# Side-chain swaps in a minibinder against a Photorhabdus khanii gp53-like protein

The site on this gp53-like domain-containing protein from Photorhabdus khanii mixes polar side chains and exposed backbone with leucine and proline. A binder has to cover the nonpolar patches while replacing the hydrogen bonds that the polar groups would otherwise make with water.

Target sequence: MGTYTTGECDGRFQFKGNYASVGQSYTKSESDSRFSSKNTASKAANGWWKCGDTGMIYQWGEVTRTDNDTRVNFPILFPTKCINVQISMSFRPYSSSSNISAYNVTTNGFTYYGEANELRSFWFAVGY

Starting binder, 86 residues: DKGYRKRMRKILLIILRIIFKFLEKILKKGKFSDETRAKLETLLNQTEQMIELAEDEDNDDYDIDEVAQNVKNIIQDIKNAIKKDQ

All structures and binding outcomes here were computed, not measured. The three-helix binder met the target through helices 2 and 3. Each step modified the best design so far, called the reference. Swaps always refer to binder residues.

## 1. Q46N + N70L

Q46, in helix 2, hydrogen-bonded to target N108 and the backbone of F74 and N108, and rested against L77. N70, in helix 3, bonded to target T106 and T107. Predicted affinity fell sharply, and no reliable pose emerged. Asparagine has less reach than glutamine and leucine's side chain cannot hydrogen-bond, so either swap may have broken the network.

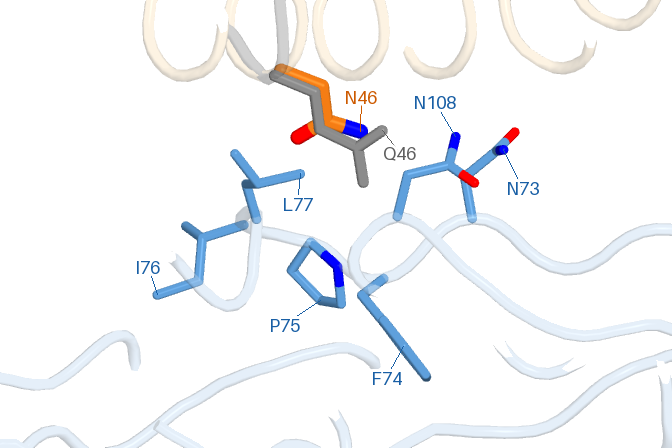
Q46N overlaid on the earlier pose near target F74, L77 and N108, with the old side chain gray, the new one orange and target residues blue. The close-ups each come from a single predicted structure, whose polar contacts are dashed; some don't hold up in repeat predictions, and the text doesn't count them.

## 2. T42D + D61S + N73M + D77N

T42 lay against target P75, and loop residue D61 against T80. Binder N73 bonded to target N108, while D77 touched target R71 and bonded to target N73. The set was predicted to be strongly affinity-reducing. Its placement was uncertain, though a charge beside the proline ring was one plausible cost.

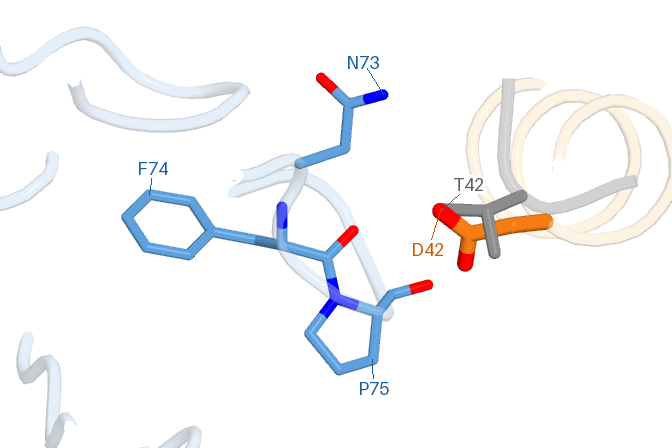
T42D beside target N73, F74 and P75.

## 3. A54L + N70D

A54 had no steady target contact, whereas N70 bridged target T106 and T107. Modelled association was disfavored relative to the reference. L54 made no steady contact either, and D70 bonded only to T107, perhaps because aspartate lacks the amide's donor group. Helix 2 gained backbone bonds elsewhere, but L53 lost target P79 and E66 lost its bond to T107.

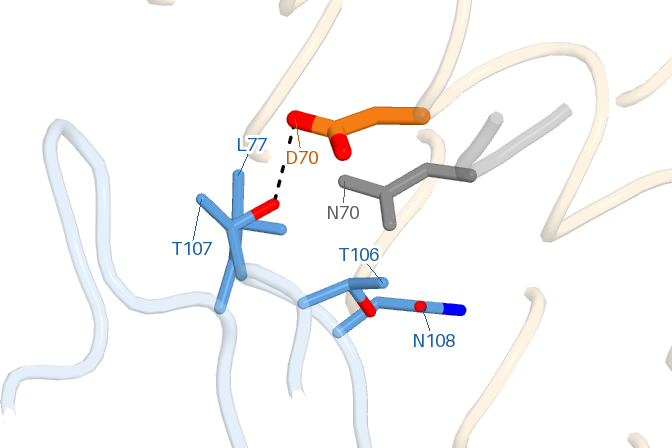
N70D near target T106, T107 and N108.

## 4. Q46H + Q49L

Q46 linked target F74 and N108, and Q49 bonded to the backbone of target L77. This form was predicted to perform far worse than the reference, with no dependable pose. Histidine's rigid ring may have been unable to reproduce the glutamine's bonds.

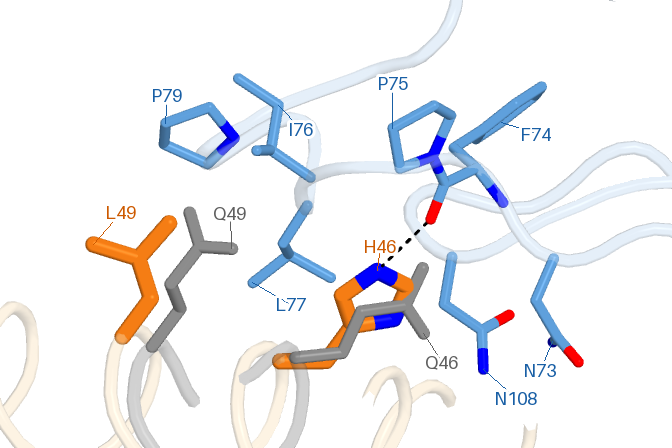
Q46H + Q49L near target F74, L77 and N108.

## 5. T42I + Q46A + D61N + I74L

T42 touched target P75, Q46 bonded to F74 and N108, D61 met T80, and I74 grazed N108. The variant was expected to bind much less tightly, and could not be placed reliably. Losing the Q46 amide was a likely contributor, though it was not tested alone.

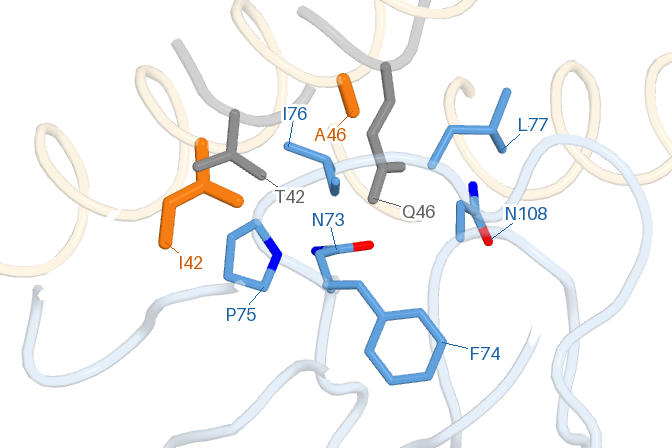
Q46A + T42I near target F74, P75 and N108.

## 6. D1N + F22Y + K84R

D1 and F22 had no steady target contact, and K84, in helix 3, only brushed target T66. Predicted affinity improved, and this became the reference. R84 lay against T66 and hydrogen-bonded to it, plausibly helped by arginine's broad guanidinium group. N1 and Y22 stayed off the interface, but indirect effects could not be excluded.

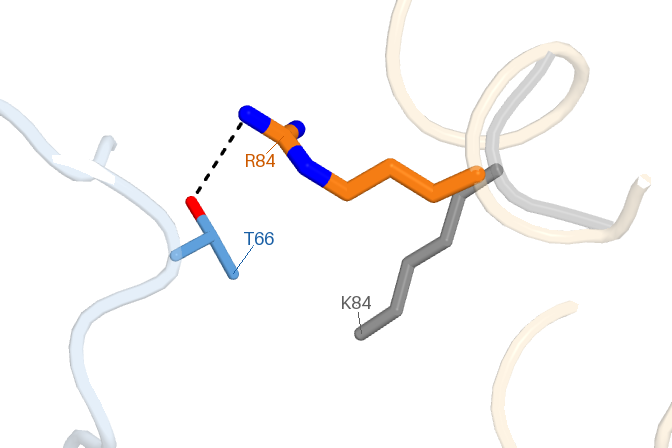
K84R beside target T66.

## 7. K39L + L43N + D61E + N70A

K39 bonded to target N73, which L43 also touched. D61 met target T80, and N70 bonded to T106 and T107. The combination was predicted to be strongly affinity-reducing. N43 bonded to target N73 and E61 kept T80, but L39 and A70 could not hold their predecessors' bonds, and E66 and R84 lost theirs too. The thinner polar network probably outweighed the gain.

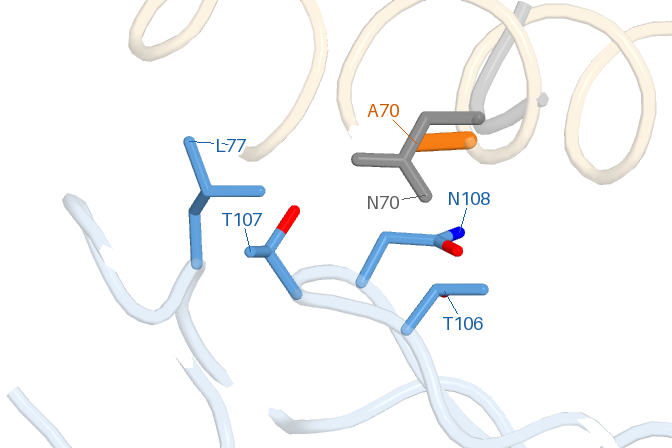
N70A near target T106, T107 and N108.

## 8. K39Y + N73Q + R84T

K39 bonded to target N73 and R84 to target T66. In this reference, binder N73 only skimmed target R71, T106 and N108. Computed association was heavily disfavored, and no clear pose resulted. Threonine may have been too short to reach T66, or tyrosine a poor substitute for flexible lysine.

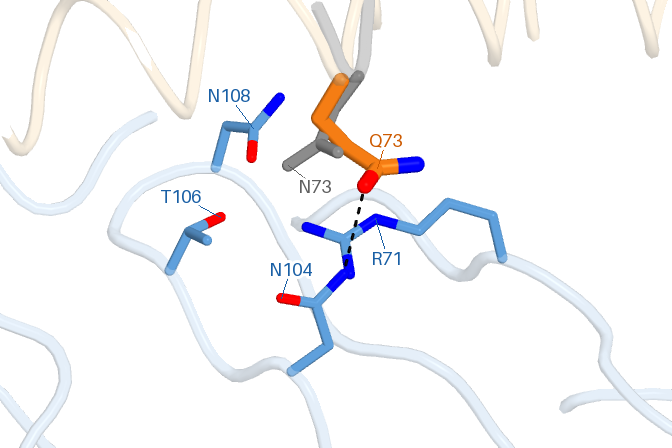
N73Q near target R71, T106 and N108.

## 9. K39R + D61E + N73D + I74T

K39 bonded to target N73 and D61 touched T80, while binder N73 and I74 lay loosely near target N108. This form performed far worse than the reference in the predictions. Without a trustworthy pose, the contacts offered no explanation.

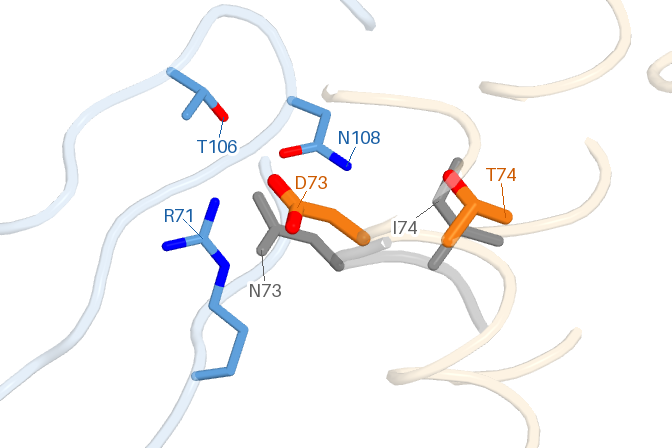
N73D + I74T near target R71, T106 and N108.

## 10. T42Q + E66S + D77A

T42 touched target P75, E66 bonded to the T107 backbone, and D77 bonded to target N73. The variant was expected to bind far more weakly, and its position was unresolved. Serine's short reach and alanine's lack of a polar group could have cost two bonds along helix 3.

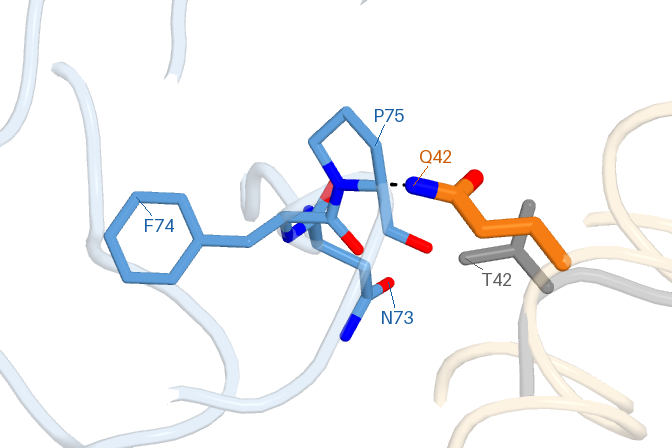
T42Q beside target N73, F74 and P75.

## 11. K2E + N73T

K2 had no steady contact, and binder N73 grazed target R71, T106 and N108. Predicted affinity was essentially unchanged, so the reference stayed. E2 remained off the interface and T73 was just as peripheral. Gains elsewhere, including a salt bridge from D77 to target R71, may have offset contacts lost by D61 and E66.

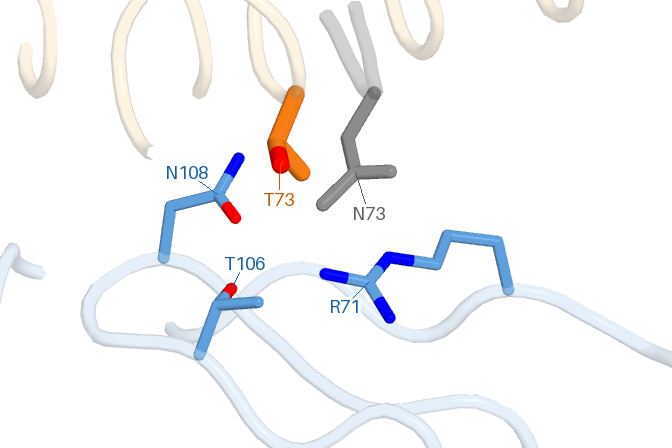
N73T near target R71, T106 and N108.

## 12. I74K + D77Y

I74 brushed target N108, while D77 touched target R71 and bonded to target N73. The pair was predicted to be strongly affinity-reducing and gave no reliable pose. Tyrosine may have crowded the site, and lysine added positive charge in the vicinity of R71.

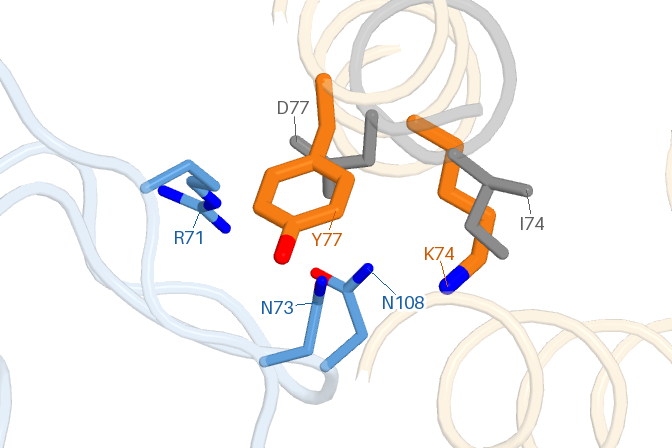
D77Y + I74K near target R71, N73 and N108.

## 13. L43M + Q46L + Q49Y + D77L

L43 and D77 contacted target N73, Q46 bonded to F74 and N108, and Q49 bonded to L77. Modelled association was strongly disfavored, with no settled pose. Leucines at 46 and 77 would probably have left polar target groups without partners.

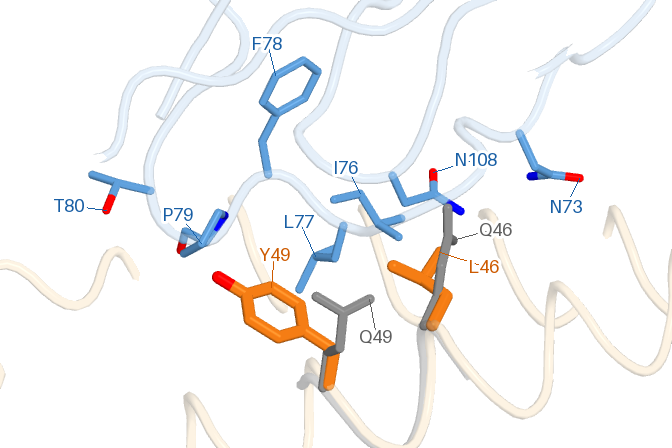
Q46L + Q49Y overlaid on the earlier pose near target L77, P79 and N108.

## 14. L53V + D61A + E66D + R84Q

L53 lay against target P79 and D61 against T80, while E66 bonded to T107 and R84 to T66. This form was predicted to perform far worse than the reference. V53 kept P79, but A61 and D66 lost steady contact and Q84 scarcely reached T66, suggesting that these side chains were too short. K39 and N70 each lost a bond, although D77 gained polar contacts.

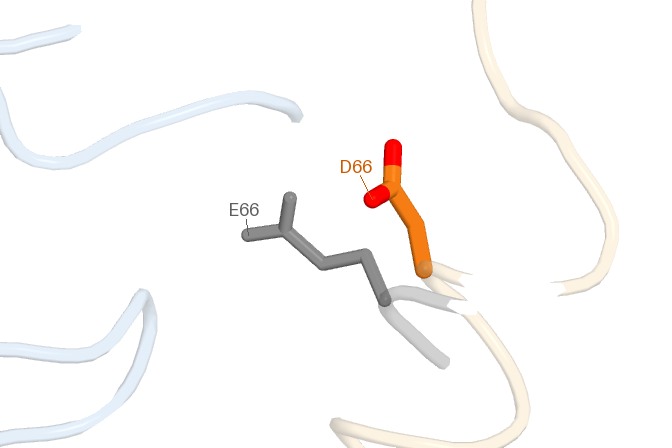
E66D, with the old binder overlaid on the new pose and no target residue near enough to draw.

## 15. E66Q + I74V

E66 touched target T106 and bonded to the T107 backbone, and I74 grazed N108. The variant was expected to bind about as well as the reference, which was retained. V74 stayed marginal and Q66 kept the backbone bond, suggesting that position 66 relied more on length and polarity than on charge.

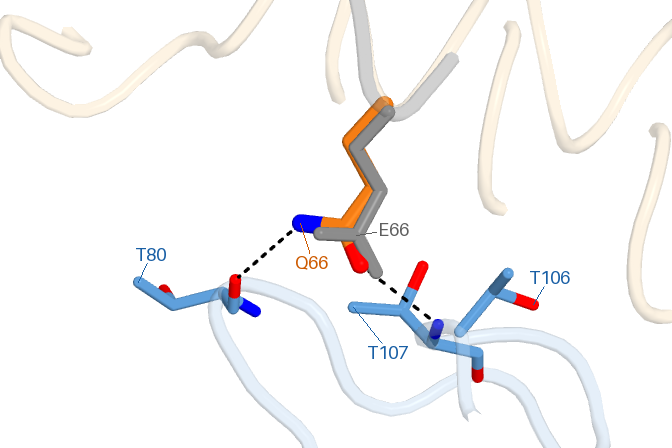
E66Q near target T80, T106 and T107.

## 16. N73L + D77S

Binder N73 skimmed target R71, T106 and N108, while D77 touched R71 and bonded to target N73. Predicted affinity improved, making this the reference. L73 settled against target R71, and the smaller S77 kept the bond to target N73, although K39 lost its own. The pair may have divided the packing and bonding roles that D77 had filled alone.

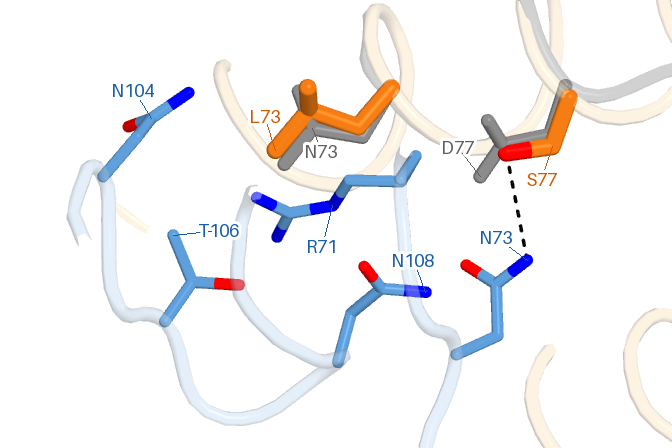
N73L + D77S near target R71, N73 and N108.

## 17. E48K + Q49A + L73N + I74S

E48 had no steady contact, Q49 bonded to the backbone of target L77, L73 lay against R71, and I74 brushed N108. The set was predicted to be affinity-enhancing and became the reference. K48 stayed off the interface, A49 touched L77 without the bond, and the restored N73 kept contact with target R71. S74 added a hydrogen bond to target N108, a plausible source of the gain, though no variant isolated it.

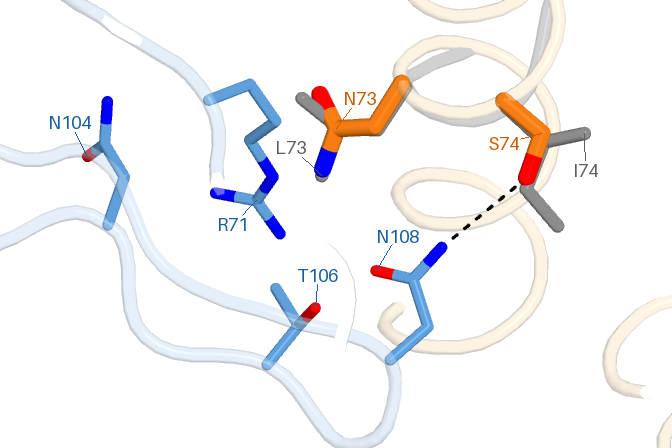
L73N + I74S near target R71, T106 and N108.

## 18. L43A + L53F + E66G + R84Q

L43 grazed target N73, L53 touched P79, E66 bonded to the T107 backbone, and R84 rested on T66. Computed association was heavily disfavored, and no reliable pose was found. Glycine removed a bonding side chain and may have loosened helix 3, while phenylalanine may have crowded P79.

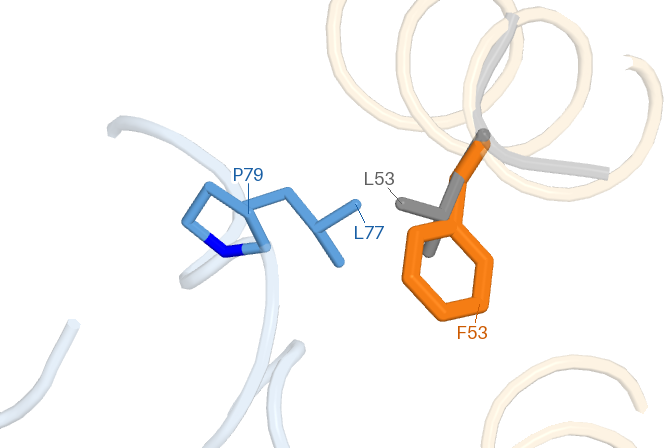
L53F overlaid on the earlier pose beside target L77 and P79.

## The resulting design

The best design came from step 17, with a confidently modelled interface and predicted binding far better than the start. It carried D1N + F22Y + E48K + Q49A + I74S + D77S + K84R.

Final binder: NKGYRKRMRKILLIILRIIFKYLEKILKKGKFSDETRAKLETLLNQTKAMIELAEDEDNDDYDIDEVAQNVKNSIQSIKNAIKRDQ

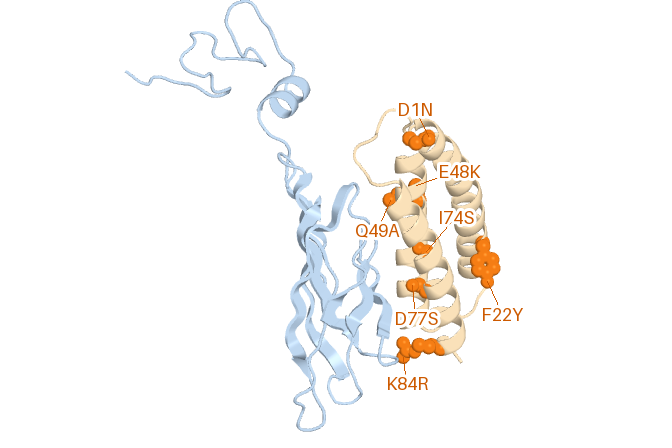
The final complex, with the target pale blue, the binder pale orange and side chains that differ from the start as orange spheres.

## What the target wants

The predictions favored a polar core of two binder amides: Q46, bonding to target N108 and the F74 backbone, and N70, bonding to target T106 and T107. Every variant that replaced either fared worse, although always alongside other swaps.

Around that core, they favored serines at binder 74 and 77, facing target N108 and N73. Position 66 suited a long polar residue, glutamate or glutamine, that reached the T107 backbone, and position 84 suited arginine against target T66. Binder T42, A49, M50 and L53 covered the nonpolar strip of target P75, L77 and P79. Position 73 accepted asparagine, threonine or leucine, and the Q49 hydrogen bond was dispensable.

The predictions argued against replacing the core amides, shortening 66 or 84, and putting large side chains at 77. Because swaps came in groups, these preferences remained inferences.